# A nanobody against a bacterial nucleoside deaminase

The target is a bacterial nucleoside deaminase, or possibly one domain of it. The site joins helical stretches near the beginning, middle and end of its chain with the neighbouring loops.

Target sequence: MNFTDEKFLRQAIAIAKRARDKGNHPFGAVLVNESGVVLLEGENTVNTEHDATGHAEMNLVRAACKIYDAATLAKCTLYSSTEPCPMCAGAIFWSGIGRVVYALSEAELYAFAPDSENKLPLGCREILAHGGRAVEVIGPAMEDEARVVHVGFWEK

Starting nanobody, 123 residues: QVQLQESGGGLVQAGGSLRLSCAASGQTSGIYYMGWFRQAPGKEREFVALIALILDFTYYADSVQGRFTISRDNAETTVYLQMNSLKPEDTAVYYCAASLSSKIYSLNDLEYWGQGTQVTVSS

Predicted structure:
């Protein structure tokens, strides 16, 4: 984890706060090219768009694939406020994105709703390791900062 | 060990404003969260506002969103609740609360509480 990665994880966490403030789930993501330029942002839109697949990473990947080819995306990093779920890990794989950095682990996320059955407890590192294309995965990191947006959100 | 002291309560006309203060003392360098709760007679204590001190992220109950603002002093562990456009239903004892743990999951996980300050909003 380097200083540049921490900068962009903080941006993803700030996006997660914006998503929560709108009534969506508190998740955010940022796509950054090899030169350190932010290409796209993604935020959760599950509630406002009535879209169960409207995860921050899904929205970002969907937009990125309309603009950038796989050769470009292979040199990009996706930063996520929280470990990508199995759906989002799959989307990241198919997009051609070469590197994923995430802050809050899936395990720490699920601790906010320990009695919930709505869990897909399979880590993104394991999922991506089964793929035929290598994807660098870095995380968890900065979990004290990343958990803040989840406090009080998952109650009930 | 942390002690919390609220101040600034009182009687105010509907539509008026008050500013509550919560001064923390003791092991204040380890405080991760501070917040405000309130309890009206015969009702359960309810969440009002929270500030996460690590990022200054703030959260509000729907009933106070847009009218109340939680903030803190940069130099001290003192948290404020600015209450504008007050209504009779805001009448309650207001409690300050804090947590020394970054790993809280629920608003009910705050472990330190003040003794409360009365706010009365007359019509």
């Amino acid at each position: 984890m380097n200083f540049t990665d921490e900068k962009f994880l903080r941006q993803a966490i700030a996006i997660a706060k914006r998503a929560r403030d709108k009534g969506n789930h508190p998740f955010g993501a940022v796509l950054v090219n090899e030169s350190g330029v932010v290409l796209l942002e993604g935020e959760n839109t599950v509630n406002t768009e009535h879209d169960a697949t409207g995860h921050a990473e899904m929205n970002l990947v969907r937009a990125a694939c309309k603009i950038y080819d796989a050769a470009t995306l292979a040199k990009c990093t996706l930063y996520s406020s929280t470990e990508p779920c199995p759906m989002c890990a799959g989307a990241i794989f198919w997009s051609g994105i070469g590197r994923v950095v995430y802050a809050l682990s899936e395990a720490e996320l699920y601790a906010f709703a320990p009695d919930s059955e709505n869990k897909l407890p399979l880590g993104c590192r394991e999922i991506l390791a089964h793929g035929g294309r290598a994807v660098e995965v870095i995380g968890p990191a900065m979990e004290d900062e990343a958990r803040v947006v989840h406090v009080g959100f998952w109650e009930k | 060990q942390v002690q919390l002291q609220e101040s600034g309560g009182g009687l105010v006309q509907a539509g008026g404003s008050l500013r509550l203060s919560c001064a923390a003392s003791g092991q204040t360098s380890g405080i991760y969260y501070m917040g405000w709760f309130r309890q009206a007679p015969g009702k359960e204590r309810e969440f009002v506002a929270l500030i996460a001190l690590i990022l200054d992220f703030t959260y509000y109950a729907d009933s106070v969103q847009g009218r109340f603002t939680i903030s803190r002093d940069n130099a001290e562990t003192t948290v404020y609740l600015q209450m504008n456009s007050l209504k009779p239903e805001d009448t309650a004892v207001y409690y300050c609360a804090a947590s020394l743990s970054s790993k809280i999951y629920s608003l009910n996980d705050l472990e330190y509480w003040g003794q409360g300050t009365q706010v009365t909003v007359s019509s």

Numbering runs sequentially along each chain, without an antibody scheme. Every structure and binding effect here is computed, not measured. Each variant is built on and compared with the template, the best design so far.

## CDR3 beside target A111 and F112

Is the Y105->L variant predicted to strengthen or weaken binding?

Prediction: weaken it. The CDR3 tyrosine hydrogen-bonds to target E108 and R147 and rests against A111, F112 and R147. Leucine keeps only A111 and F112. It has no polar group to offer, so the likely cost is losing those bonds without replacing them at this position. The template stands.

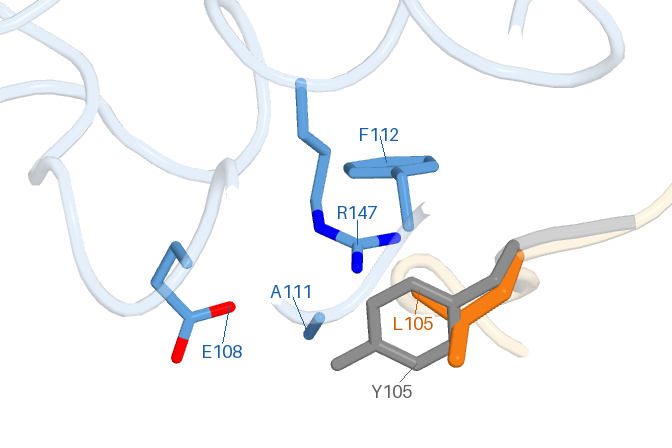
Y105->L, with the old side chain gray, the new one orange, and target E108, A111, F112 and R147 blue. The close-ups each come from a single predicted structure, whose polar contacts are dashed; only those that persist from model to model count as bonds in the text.

Is Y105->R with L107->F likely to strengthen binding?

Prediction: yes, likely. Arginine also gives up target E108 and R147, but it keeps A111 and F112, hydrogen-bonds to the A111 backbone, and pairs its own backbone with that of G152. Further along CDR3, F107 trades leucine's contacts with target E155 for V151 and stays against G152. Either substitution could be responsible, and both enter the template.

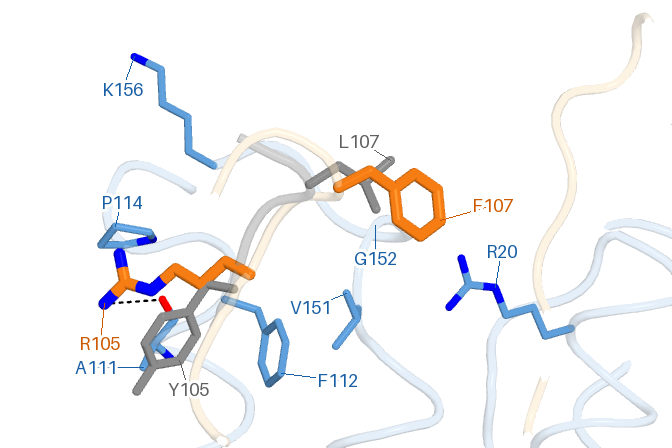
Y105->R and L107->F among target A111, F112, V151 and G152.

## Along the target helix from D144 to H150

Can we order F57->I without worrying about losing binding?

Prediction: no, binding likely drops sharply. The CDR2 phenylalanine spans two target helices, touching I13 and K17 on one and V148 and V149 on the other. The smaller isoleucine reaches only K17 and V148. In this template nothing new makes up for that, which may explain the drop. F57 stays.

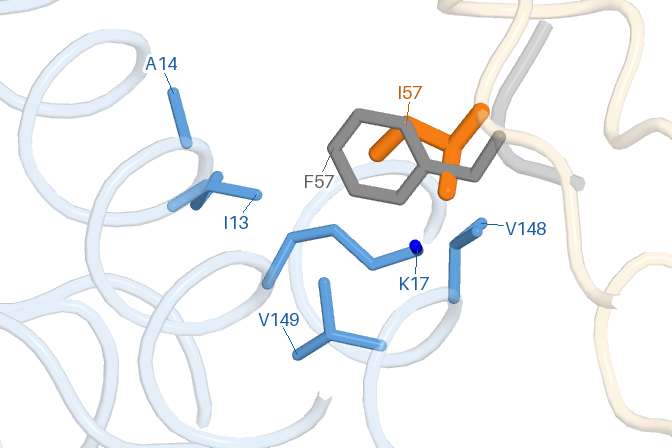
F57->I near target I13, K17, V148 and V149.

A quick check on S102->H with R105->Y: gain, loss or wash?

Prediction: a wash. In CDR3, histidine reproduces serine's hydrogen bonds to target D144 and R147. Tyrosine loses the bond to the A111 backbone but keeps A111, F112 and G152 as partners. Most local contacts survive, and neither substitution is kept.

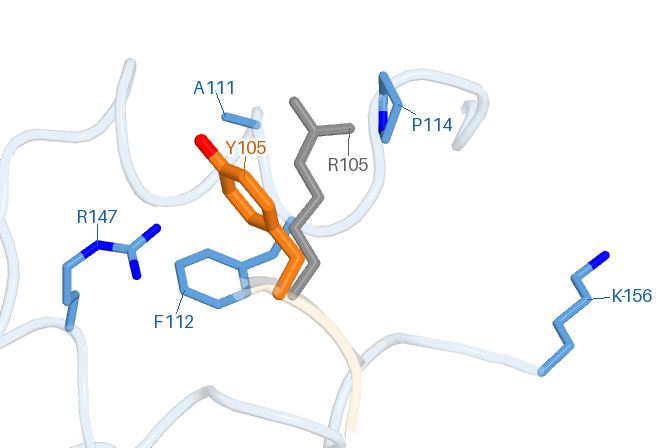
R105->Y beside target A111, F112 and P114.

True or false: K103->R strengthens binding.

Prediction: false; binding is essentially unchanged. This CDR3 lysine lies against target R147 and bonds to it through the backbone. Arginine gains a salt bridge with target E108, but loses that backbone bond and brings its positive charge close to R147. The effects may cancel, and the template keeps lysine.

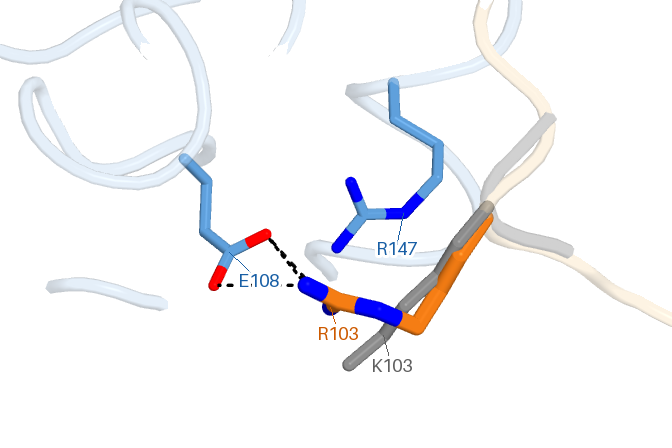
K103->R with target E108 and R147.

Is the variant with S102->D and I104->E predicted to bind more tightly or more weakly?

Prediction: much more weakly. Aspartate forms a salt bridge with target R147 but abandons D144, a like charge. Glutamate only grazes target V151, which the CDR3 isoleucine covers, and loses the backbone bond to R147. Acids plausibly suit neither an acidic neighbour nor a nonpolar one, though the pair cannot be separated. Both are dropped.

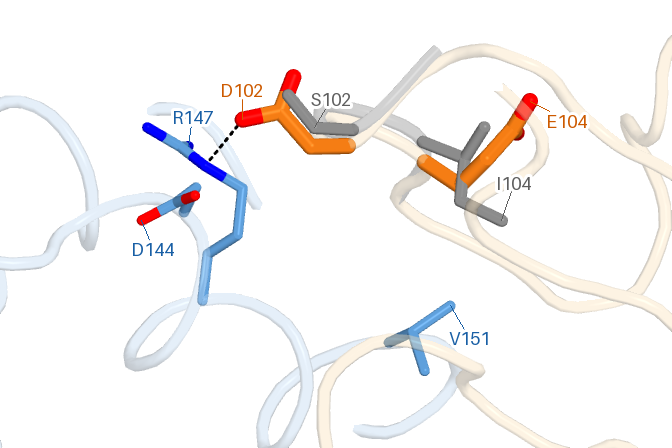
S102->D and I104->E near target D144, R147 and V151.

## The rim of the site and the helix beside it

Is S106->L likely to strengthen binding?

Prediction: no, it is probably neutral. The CDR3 serine hardly reaches target V151 and G152, whereas leucine leans on E155 and K156. Binder R105 meanwhile gains a salt bridge with E155 and loses its hold on A111. This looks like an even trade, and serine stays.

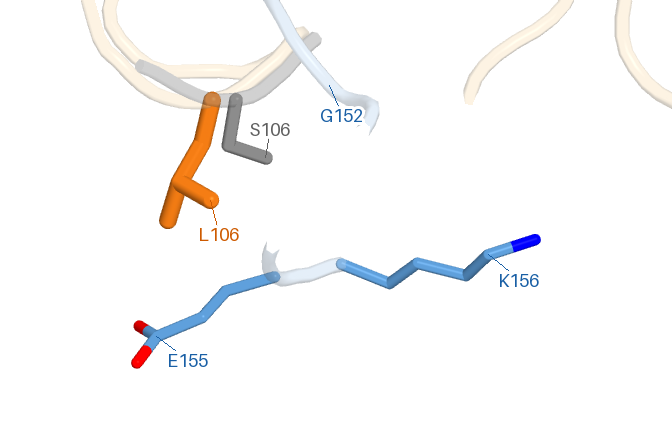
S106->L beside target G152, E155 and K156.

Can we order I54->R with I104->W and expect binding to hold?

Prediction: no, it likely falls a long way. In the template, I54 of CDR2 rests on target D144 and E145, and I104 of CDR3 on V151. The variant cannot be placed on the target with confidence, so there are no new contacts to interpret. The larger side chains may not fit, but that is conjecture. Both isoleucines remain.

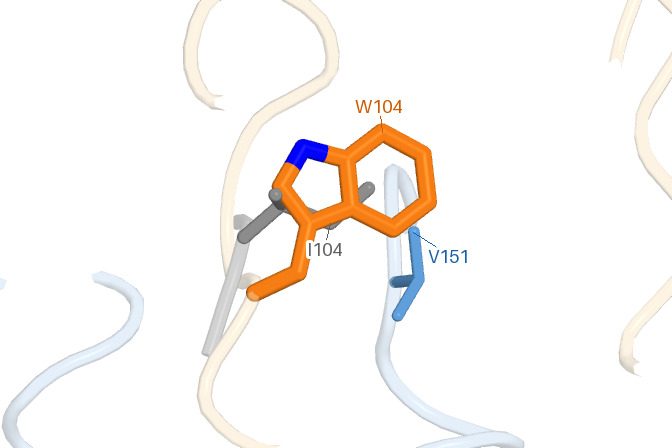
I104->W with target V151.

What about K103->D with F107->E: gain, loss or wash?

Prediction: a loss. Aspartate keeps the backbone bond to target R147 but no longer lies against it. Glutamate scarcely meets V151 and G152, where phenylalanine sits closely, and binder R105 loses some contact with A111. Poorer nonpolar contact is a reasonable explanation, without singling out either CDR3 substitution. The template is unchanged.

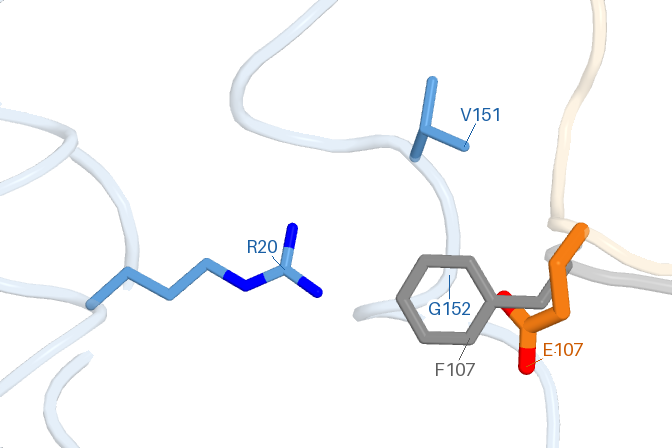
F107->E near target R20, V151 and G152.

## CDR2 and CDR3 across the site

True or false: L55->N with K103->R strengthens binding.

Prediction: true, binding improves. R103 again bridges to target E108 while sitting near R147. In CDR2, asparagine only brushes target E145, which leucine rests on, and binder Y59 picks up contact with V148. Since K103->R alone is neutral in the same template, the gain points to N55 or to the combination. A polar residue may suit the acidic E145 surroundings, but the contacts do not show why. Both join the template.

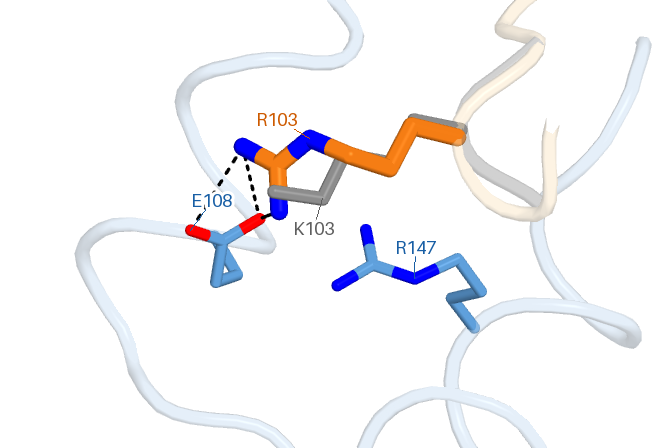
K103->R alongside target E108 and R147.

Is the variant with N55->L and F57->M predicted to strengthen or weaken binding?

Prediction: weaken it. Leucine settles back on target E145. Methionine keeps K17 and V148 and reaches V149, but misses I13. Over in CDR3, binder S102 lets go of target D144. The cost could come from either CDR2 substitution, and neither is kept.

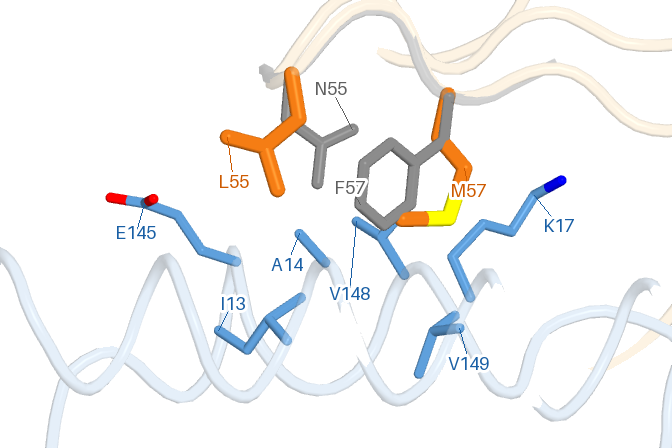
N55->L and F57->M among target I13, K17, E145, V148 and V149.

Is S102->N with R105->K likely to improve binding?

Prediction: no, probably neutral. Asparagine preserves the hydrogen bonds to target D144 and R147. Lysine, long and positive like arginine, preserves the bonds to A111 and G152 and the contact with F112. Similar chemistry appears to do a similar job in CDR3, and the template stands.

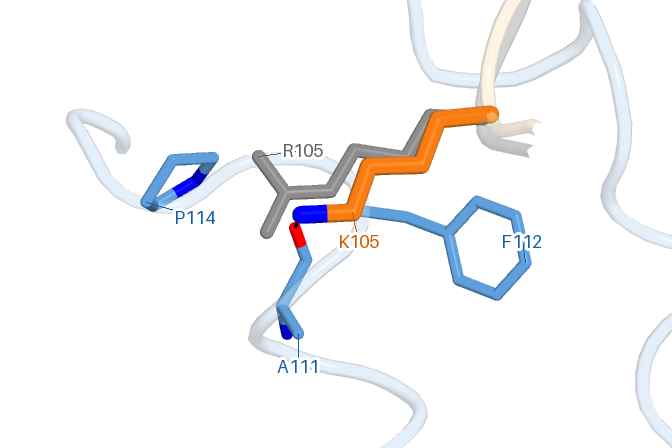
R105->K beside target A111, F112 and P114.

Can we order F57->I on the present template without losing binding?

Prediction: yes, binding should improve. Isoleucine again touches only target K17 and V148, giving up I13. This time its CDR2 neighbours respond: N55 hydrogen-bonds to the target E145 backbone, and Y59 gains bonds to R20 and the V149 backbone. The smaller side chain may let the loop settle differently now that N55 and R103 are present. A substitution's value depends on its background, and I57 enters the template.

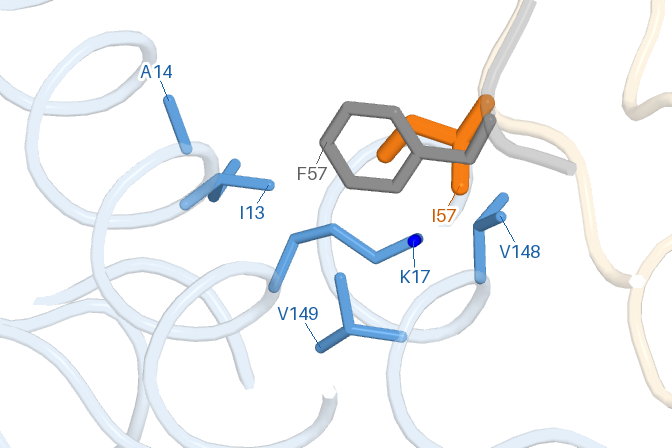
F57->I with target I13, K17, V148 and V149.

## CDR1 and the contacts around target D144, E145 and F112

Now Y33->V with S102->A: gain, loss or wash?

Prediction: a large loss. The CDR1 tyrosine covers target V148 and V151, while the shorter valine makes no lasting contact. Alanine still touches target D144 but has no hydroxyl to bond with it. Binder Y32 shifts its bonding to the target backbone, and Y59 loses its bond to R20. Both substitutions remove contacts, so the blame cannot be divided. Neither is kept.

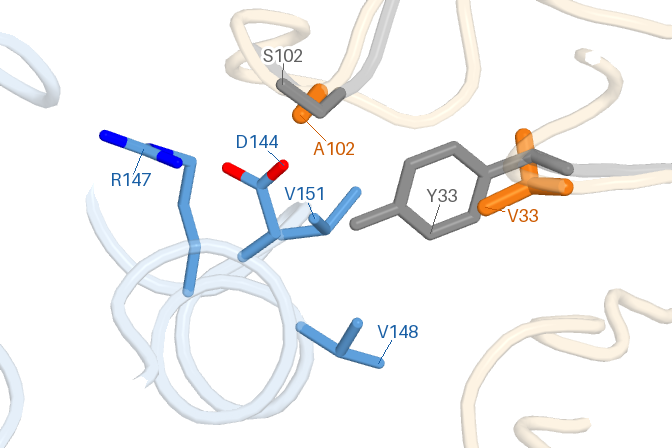
Y33->V and S102->A near target D144, R147, V148 and V151.

True or false: N55->L with R105->Y strengthens binding.

Prediction: false; binding gets much weaker. Leucine cannot make asparagine's hydrogen bond to the target E145 backbone. Tyrosine loses the A111 backbone bond and the P114 contact, and binder Y32 and I54 come away from target D144. Because Y105 appears in an earlier neutral pair, losing N55 may matter more, though the backgrounds differ. The template holds.

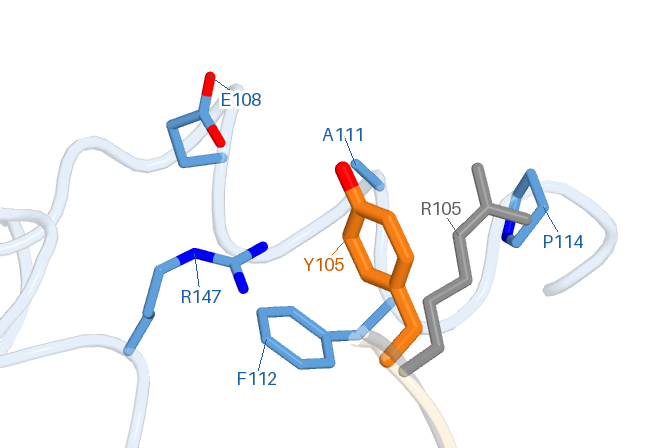
R105->Y among target E108, A111, F112, P114 and R147.

Is the R105->E variant predicted to strengthen or weaken binding?

Prediction: weaken it greatly. Glutamate keeps target F112 and the backbone pairing with G152, but loses P114 and the bond to the A111 backbone. It cannot donate a hydrogen bond to a carbonyl as arginine can, and its charge may be unwelcome near target E108 and E155. Arginine stays.

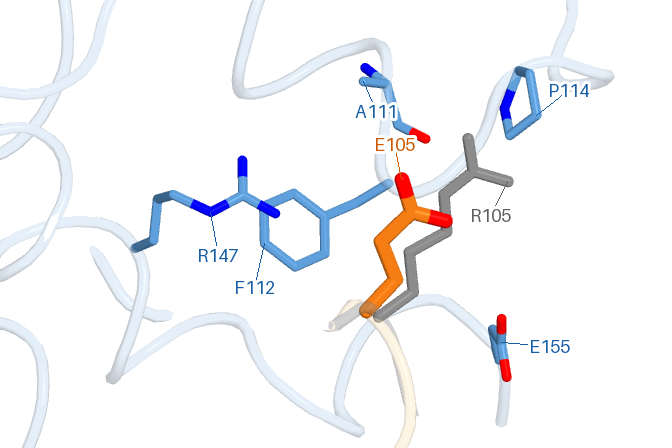
R105->E near target A111, F112, P114, R147 and E155.

## What the target wants

The best design carries L55->N, F57->I, K103->R, Y105->R and L107->F. Its modelled interface is confident, and it is predicted to bind far better than the start.

Final nanobody: QVQLQESGGGLVQAGGSLRLSCAASGQTSGIYYMGWFRQAPGKEREFVALIALINDITYYADSVQGRFTISRDNAETTVYLQMNSLKPEDTAVYYCAASLSSRIRSFNDLEYWGQGTQVTVSS

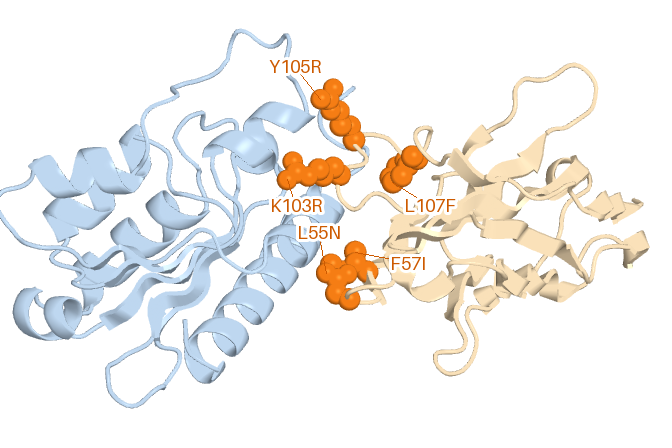
The final complex, with the target pale blue, the binder pale orange, and side chains that differ from the start as orange spheres.

The predictions favor nonpolar cover for target V148 and V151, supplied by binder Y33, A52, I57, I104 and F107. Around that patch they favor hydrogen-bond donors: N55 for the target E145 backbone, serine or a similar donor at 102 for D144, and arginine, or perhaps lysine, at 105 for the A111 backbone. Binder Y32 and Y59 add bonds to target D144 and R20, though neither is varied here. R103 reaches target E108 but brings no predicted gain alone, and position 106 tolerates leucine.

Position 57 needs a hydrophobic side chain matched to its surroundings, with isoleucine favored only once N55 and R103 are in place. The predictions argue against acids in CDR3, most clearly at 105, and against leucine there. On the evidence of paired substitutions, they also discourage returning leucine to 55, enlarging 54 and 104 together, or trimming Y33 and S102 together.